The target was a YlbF family regulator from Verrucomicrobiota.

Target sequence: MTASPQIKSKIVELCETLVADSDVQSAREKAEAFLANEEAVSLYREMATMGRALHQKQHNGEEPTGEEIGRFTELQDSCDANPAILSFIEAQDVLRGIAEVVTSFVGKSLERGQVPSEAEIFSKGCGEGCGCH

Starting nanobody, numbered sequentially along the chain: EVQLVESGGRLVRTGGSLRLSCAASGDIFNTYYMGWFRQAPGKEREVVAEINRDGTRTWHADFVKGRFTISRDNAKNTVYLQMNSLKPEDTAVYYCAAISVSLLELDYYHWGQGTQVTVSS

Co-folded model of the target and the binder:
Amino acid sequence: MTASPQIKSKIVELCETLVADSDVQSAREKAEAFLANEEAVSLYREMATMGRALHQKQHNGEEPTGEEIGRFTELQDSCDANPAILSFIEAQDVLRGIAEVVTSFVGKSLERGQVPSEAEIFSKGCGEGCGCH
Amino acid sequence: EVQLVESGGRLVRTGGSLRLSCAASGDIFNTYYMGWFRQAPGKEREVVAEINRDGTRTWHADFVKGRFTISRDNAKNTVYLQMNSLKPEDTAVYYCAAISVSLLELDYYHWGQGTQVTVSS
């Protein structure tokens, strides 16, 4: 049912390299610090929940009021001024970017029966997690 | 891995009251917020209320403010939605949600199966 012993060994090697990487360790520490910071988490959740509520309102055919937009903008500004929130977002982009590259290499290898070149995977500019579109 | 079971949805008349319950079980340690959502026919699911892990912070949508109150009993791993002054437009399937986060993914939602609330005029 599972991968061959040789494949399993390489997966473990990859994961060992990931957890030992200093950039990964730094990103994990920032993300864990944010999750332990109740005030920062609460502020982020309030902003995210209001954003979703306004988006759902628009999709249901209603317009957000000027007061709602103003309140949401204040929440966004508060999040933008919060170092723990900013560090968390940056850390997630780092971790997500690495995971996406790994997934892309594996997915393309299995689909094609050949390992894609590094140029093909890394030549797309900014990682998708950073919003460079 | 997180299991959510809603109960309490039924037919009530306009102006009536109803309390919904959501029992949570399974791998709940990664869950940091719980919430109630609703979906009326032909509409997108919309957030009604949310509550943090220890119950000290709540959020309610403007369309239910003053009428609905979210609360929780952590000894029972249960979240409640007290609904007062019900209106026909509150008719919907109500879903319990558990919101968890991982280091790789923000705001991963776990959903219950929903409970029908019908408010007659």

All structures and binding effects described here were predicted computationally rather than measured.

The first round combined p.Asp54Gly in the binder's CDR2 with p.Leu104Arg, p.Leu106Ala and p.Tyr109Ser in CDR3, and predicted affinity declined steeply from the starting design. Originally, Leu104 had rested on target Leu95, Leu106 on target Tyr44, Phe88 and Gln92, and Tyr109 had hydrogen-bonded to target Arg52. The variant could not be placed reliably. Losing these side chains may have outweighed any relief of repulsion between Asp54 and target Glu38, and the starting design remained the current lead.

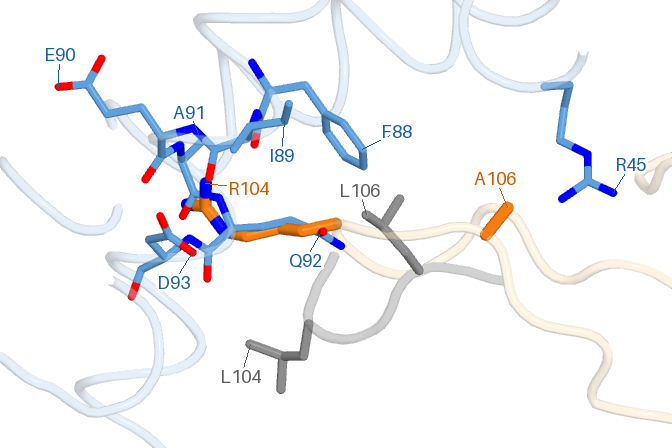
Substitutions p.Leu104Arg and p.Leu106Ala are overlaid on the earlier pose, with old side chains gray, new ones orange and target residues, including Phe88 and Gln92, blue. Here and below, any dashes link polar atoms that lie close in one sampled model; the discussion ignores those that don't recur across predictions.

With p.Ile99Tyr in place in CDR3, predicted binding in the second round was about the same as for the current lead. Tyrosine lay against target Arg45, which isoleucine had only grazed. Binder Tyr33 and Arg53 gained polar contacts with target Glu38, but the Ser102 backbone lost its hydrogen bond to target Gln92, possibly offsetting the gains. The substitution was not retained.

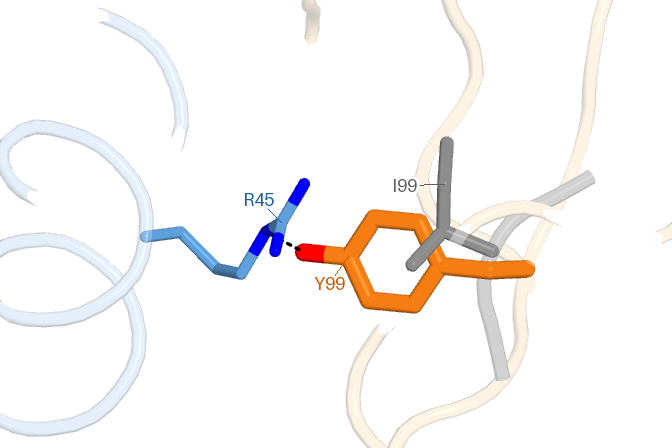
Substitution p.Ile99Tyr is shown beside target Arg45.

In the third round, p.Tyr32Asp in CDR1 with p.Leu104Ile, p.Glu105Asp and p.Leu106Arg in CDR3 compromised predicted affinity and was set aside. Ile104 still met target Leu95, but Asp32 lost the tyrosine's packing against target Val41 and Arg45, and Arg106 found no stable partner. Charged side chains were probably poor replacements for this nonpolar packing, although no single cause was isolated.

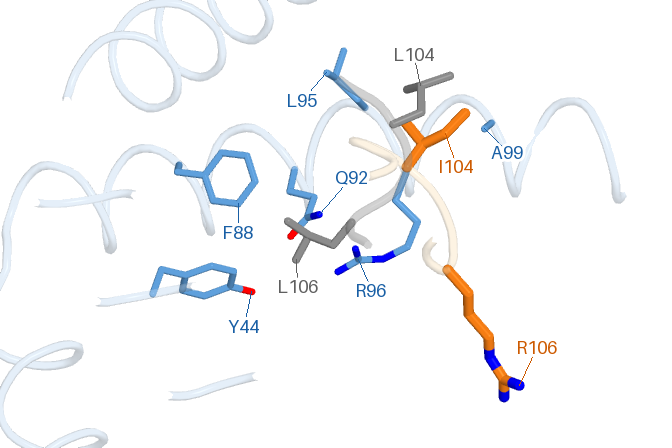
Substitutions p.Leu104Ile and p.Leu106Arg appear with target Tyr44, Phe88, Gln92 and Leu95.

The fourth round introduced p.Tyr108Thr in CDR3, which was predicted to strengthen binding and gave a new current lead. Neither residue contacted the target consistently. Elsewhere, binder Tyr33 gained a hydrogen bond to target Glu38, and binder Arg53 to the backbone of target Leu35, suggesting an indirect effect on how the loops sat.

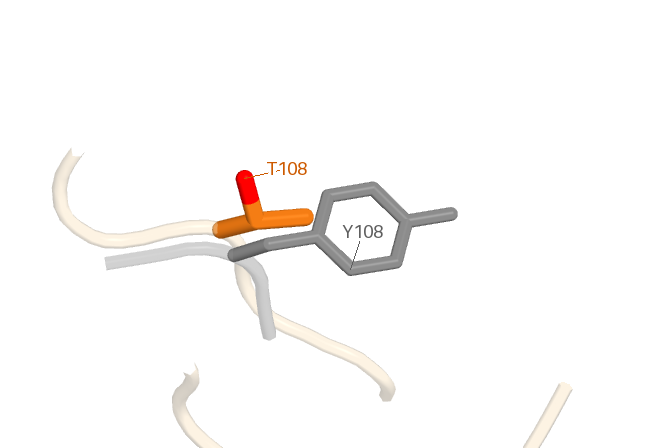
Substitution p.Tyr108Thr is shown with no target residue near enough to draw.

The fifth round examined p.Val101Phe in CDR3, and modelled binding was essentially unaffected. Both side chains touched target Leu35 and Arg45, but the ring reached target Val41 and Tyr44 in place of Phe88. The added bulk apparently redistributed the packing without improving it, and the current lead kept valine.

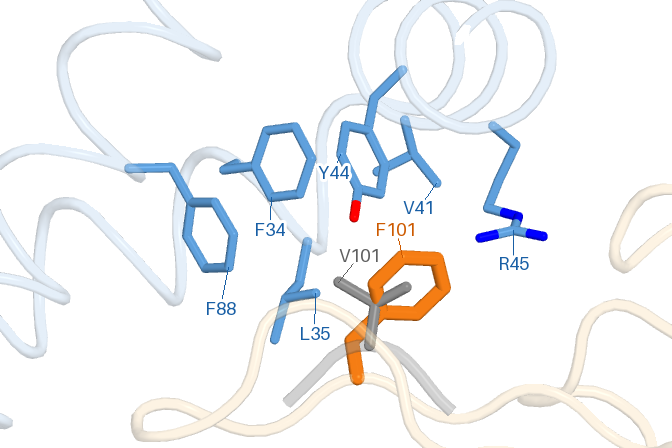
Substitution p.Val101Phe appears among target Leu35, Val41, Tyr44, Arg45 and Phe88.

The sixth round's changes were p.Phe29Ser and p.Tyr33Phe in CDR1, with p.Val101Phe and p.Leu103Pro in CDR3. Their computed effect was a tighter hold, and all four entered the current lead. Position 29 made no lasting contact in either form. Phe33 gave up hydrogen bonds to target Glu38 and Ser42 but stayed against Val41 and Arg45. Phe101 again reached target Val41 and Tyr44, Pro103 preserved contact with target Ala31 and Leu35, and binder Tyr32 gained a hydrogen bond to the Leu35 backbone. Proline may have stiffened the loop, but the credit could not be divided.

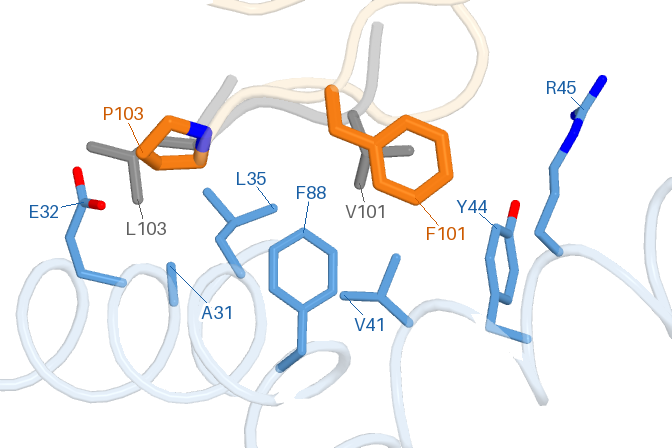
Substitutions p.Leu103Pro and p.Val101Phe are shown with target Ala31, Leu35, Val41 and Tyr44.

For p.Pro103Gly, in the seventh round, predicted affinity fell far below the current lead, so proline stayed. Where proline had nestled against target Ala31 and Leu35, glycine only skimmed the surface. Hydrogen bonds from binder Tyr32 to target Leu35 and binder Asp107 to target Tyr44 also disappeared. Lost nonpolar surface and greater backbone freedom plausibly both contributed.

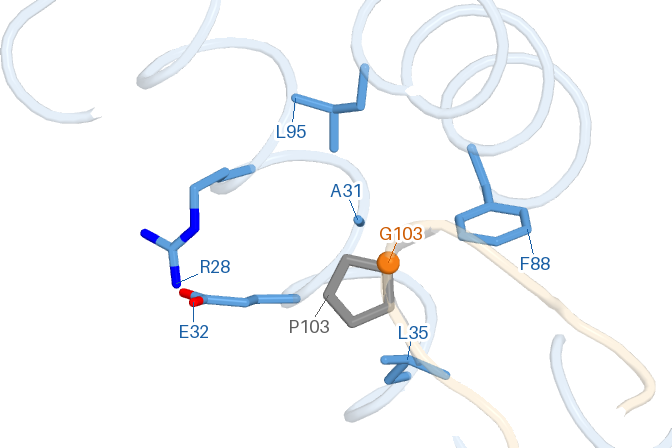
Substitution p.Pro103Gly appears near target Ala31, Leu35 and Leu95.

With p.Glu50His in CDR2 and p.Ile99Gln, p.Leu104Asn and p.Asp107Arg in CDR3, predicted binding in the eighth round was far weaker, and the set was discarded. No dependable pose emerged. In the current lead, Glu50 and Asp107 formed salt bridges with target Arg45 while Ile99 lay against it. Removing these acids and adding a positive charge probably made that site inhospitable to the target arginine.

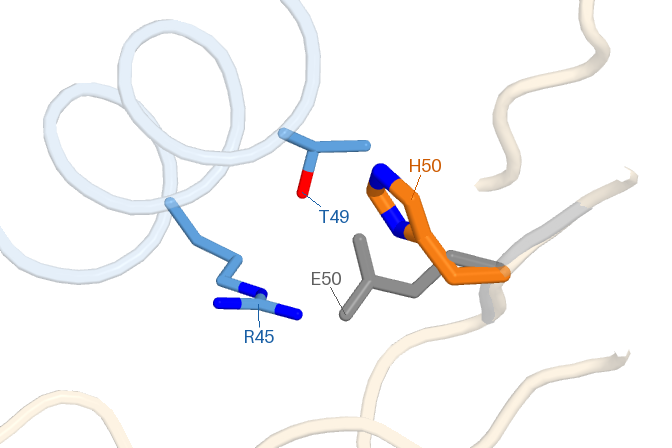
Substitution p.Glu50His is overlaid on the earlier pose beside target Arg45 and Thr49.

The ninth round's substitution, p.Ile99Leu, severely compromised predicted affinity and was dropped. Leucine still touched target Arg45, yet binder Tyr32 and Leu104 lost hydrogen bonds to target Leu35 and Gln92, respectively, and binder Leu106 left target Phe34. Because tyrosine had been tolerated here in the starting design, neither size nor branching offered a simple explanation.

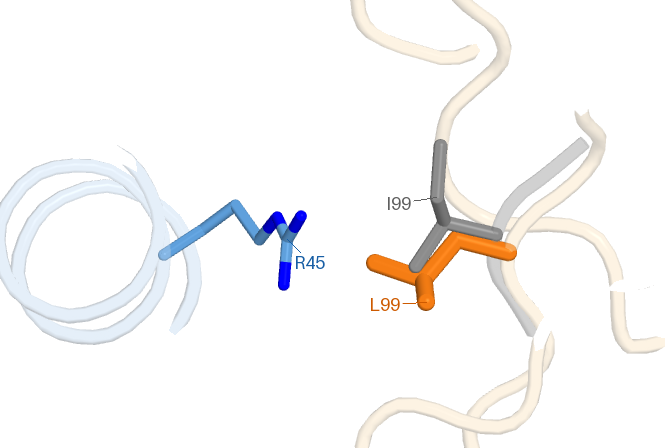
Substitution p.Ile99Leu is shown beside target Arg45.

In the tenth round, the reversion p.Phe33Tyr was expected to leave binding about unchanged. Tyrosine kept contact with target Arg45 but not Val41, and its earlier hydrogen bonds did not return. The hydroxyl thus seemed to matter little, and the current lead kept phenylalanine.

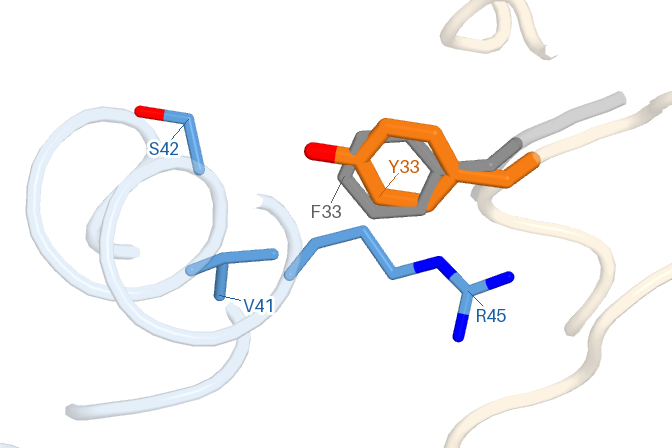
Substitution p.Phe33Tyr appears with target Val41, Ser42 and Arg45.

The eleventh round examined p.Tyr32Arg, and computed binding was largely unaffected. Arginine preserved the hydrogen bond to the target Leu35 backbone, shifted its packing from Leu35 to target Val41 and formed a salt bridge with target Glu38. The cost of desolvating the charges may have cancelled their attraction. Tyr32 was retained.

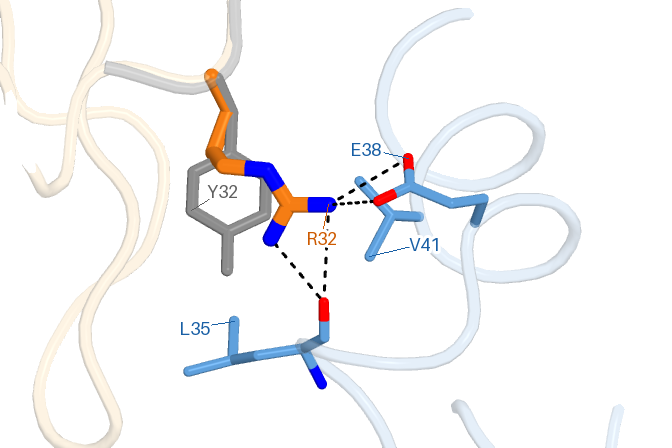
Substitution p.Tyr32Arg is shown with target Leu35, Glu38 and Val41.

The change in the twelfth round was p.Phe33Glu, and the predicted hold was far looser. Glutamate formed a salt bridge with target Arg45 but no longer covered Val41, and neighbouring binder Tyr32 lost its grip on target Leu35. Since phenylalanine and tyrosine had performed alike, aromatic packing appeared more valuable here than a complementary charge. Phe33 stayed.

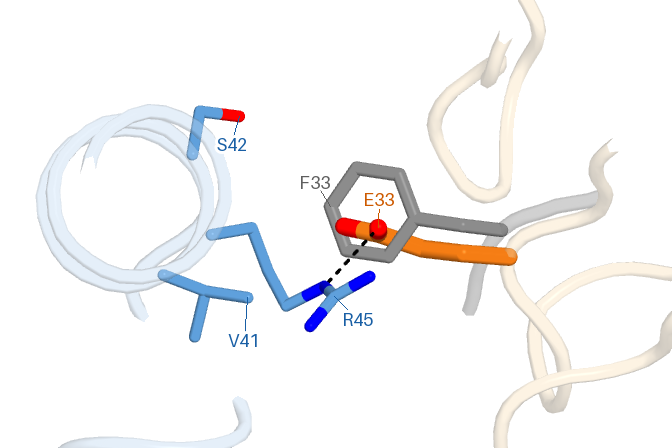
Substitution p.Phe33Glu appears beside target Val41, Ser42 and Arg45.

For the thirteenth round, combining p.Glu50Thr and p.Trp59Ser in CDR2 with p.Ile99Trp and p.Leu106Tyr in CDR3, predicted affinity declined sharply, and the current lead stood. The binding geometry was uncertain. Possible causes included losing the Glu50 salt bridge, removing the Trp59 ring from target Thr49 and Ala53, and crowding by the larger CDR3 residues.

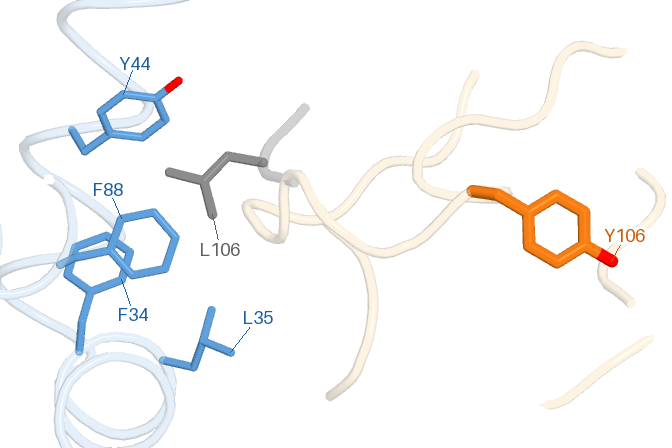
Substitution p.Leu106Tyr is overlaid on the earlier pose near target Phe34, Leu35, Tyr44 and Phe88.

With p.Leu106Met in place, modelled binding in the fourteenth round was weaker than for the current lead. Methionine maintained contact with target Tyr44 and Phe88 but lost Phe34. Branched leucine, which was kept, probably fitted this aromatic cluster better than a flexible chain of similar hydrophobicity.

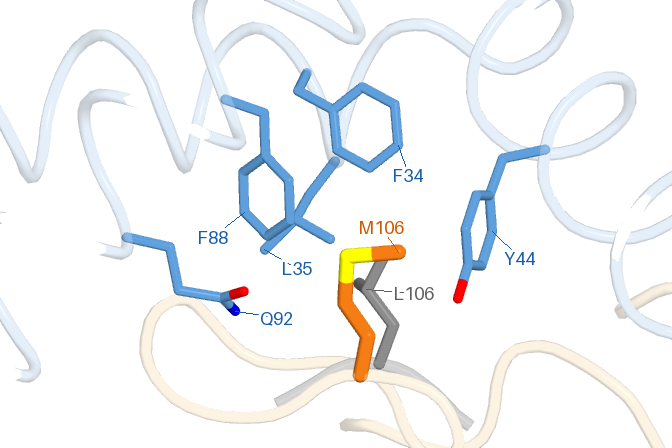
Substitution p.Leu106Met appears among target Phe34, Tyr44 and Phe88.

In the fifteenth round, the CDR3 substitutions p.Phe101Arg, p.Leu104Val, p.Leu106Val and p.Asp107Pro greatly compromised predicted affinity and were not adopted. No reliable complex was obtained. Arginine presumably suited the patch around target Leu35 and Val41 poorly, the valines had less reach, and proline could not reproduce the bonds from Asp107 to target Tyr44 and Arg45.

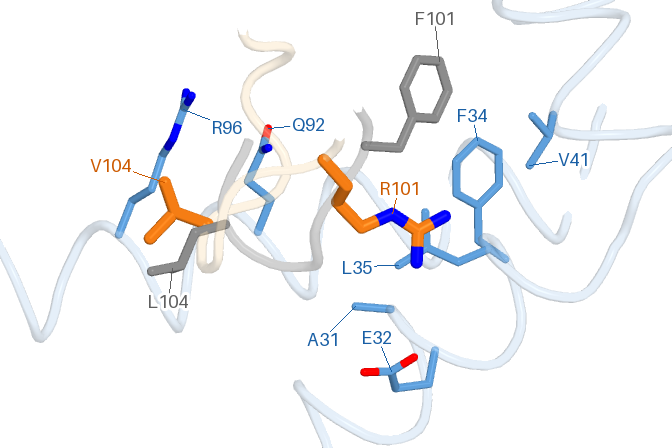
Substitutions p.Leu104Val and p.Phe101Arg are overlaid on the earlier pose near target Leu35, Val41, Gln92 and Arg96.

The sixteenth round joined p.Phe33Pro, p.Pro103Leu, p.Leu104Ile and p.Glu105Pro, which were expected to weaken binding greatly. Neither new proline engaged the target steadily, and Leu103 touched target Ala31 but not Leu35. Ile104 stayed on target Leu95 but lacked the backbone hydrogen bonds that Leu104 had made to target Gln92 and Arg96. Loss of the Phe33 ring and a reshaped CDR3 were plausible causes, and the current lead was kept.

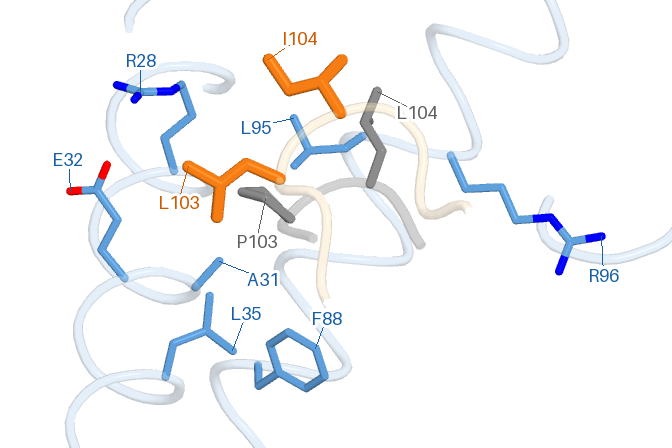
Substitutions p.Pro103Leu and p.Leu104Ile appear with target Ala31, Leu35, Leu95 and Arg96.

The seventeenth round examined p.Phe33Tyr, p.Glu50Phe, p.Arg57Gln and p.Ser102Tyr, spanning all three loops. Predicted binding was much diminished, with no trustworthy pose, and none was retained. As p.Phe33Tyr alone had been neutral, suspicion fell on the others. Glu50 had bonded to target Arg45 and Thr49, and Arg57 to target Ser42, while position 102 may have lacked room for a ring.

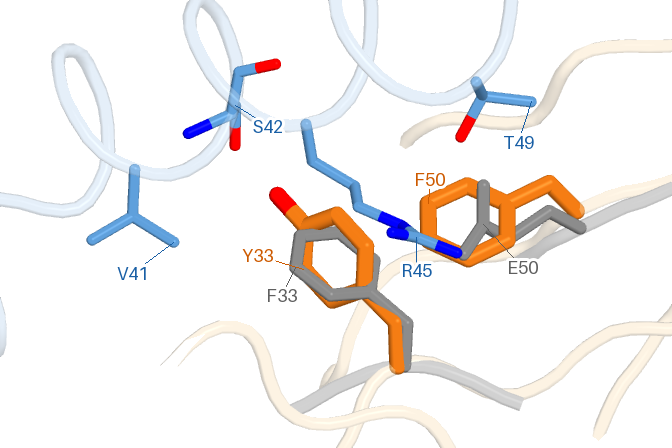
Substitutions p.Phe33Tyr and p.Glu50Phe are overlaid on the earlier pose beside target Val41, Ser42, Arg45 and Thr49.

The eighteenth round's changes were p.Phe33Tyr, p.Phe101Pro, p.Pro103Leu and p.Leu104Ile, and the computed hold was far looser than the current lead's. Tyr33 hydrogen-bonded to target Ser42, but Pro101 kept only target Leu35, Leu103 only target Ala31, and Ile104 only its packing against target Arg96. The thinner CDR3 contact surface probably outweighed the polar gain.

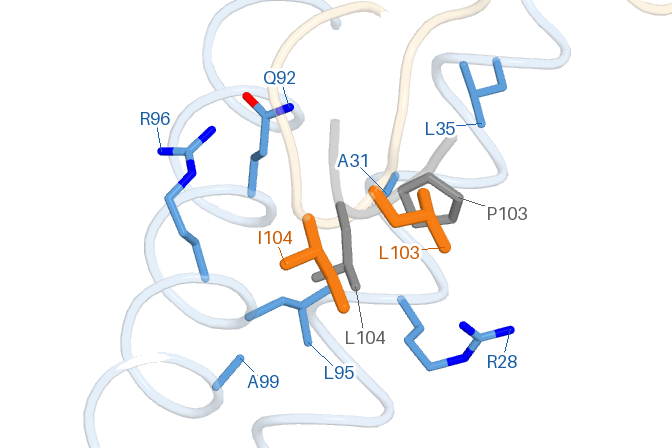
Substitutions p.Pro103Leu and p.Leu104Ile are shown near target Ala31, Leu35, Gln92 and Arg96.

The best design overall came from the sixth round and was predicted to bind far better than the starting nanobody, with a confidently modelled interface. It carried p.Phe29Ser, p.Tyr33Phe, p.Val101Phe, p.Leu103Pro and p.Tyr108Thr.

Final sequence: EVQLVESGGRLVRTGGSLRLSCAASGDISNTYFMGWFRQAPGKEREVVAEINRDGTRTWHADFVKGRFTISRDNAKNTVYLQMNSLKPEDTAVYYCAAISFSPLELDTYHWGQGTQVTVSS

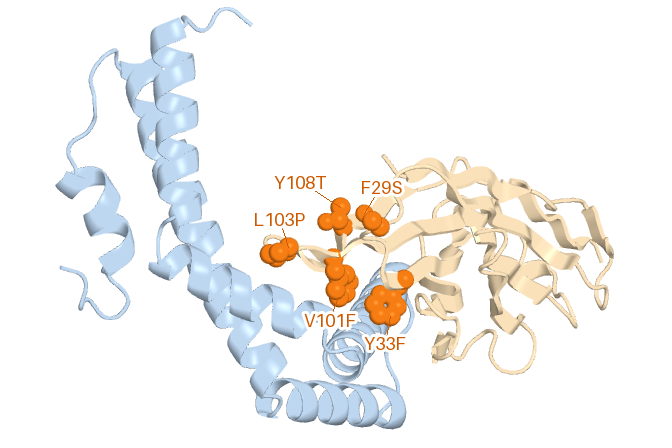
The final complex is shown with the target pale blue, the binder pale orange and side chains differing from the start as orange spheres.

Taken together, the predictions favored a binder that surrounded target Arg45 with acids at positions 50 and 107, an aromatic ring at 33 and isoleucine at 99. They also favored a closely fitting nonpolar CDR3, with Phe101 and Pro103 around target Leu35, Leu104 on target Leu95 and Arg96, and Leu106 against target Phe34, Tyr44 and Phe88. Binder Trp59, Tyr109 and framework residues extended the interface, but were never tested singly. Position 32 accepted tyrosine or arginine, both bonding to the target Leu35 backbone, valine had matched phenylalanine at 101, and threonine was preferred to tyrosine at 108. The predictions disfavored glutamate at 33, glycine at 103, combinations that removed the acids or put charge into the nonpolar contacts, and even the conservative choices of leucine at 99 and methionine at 106.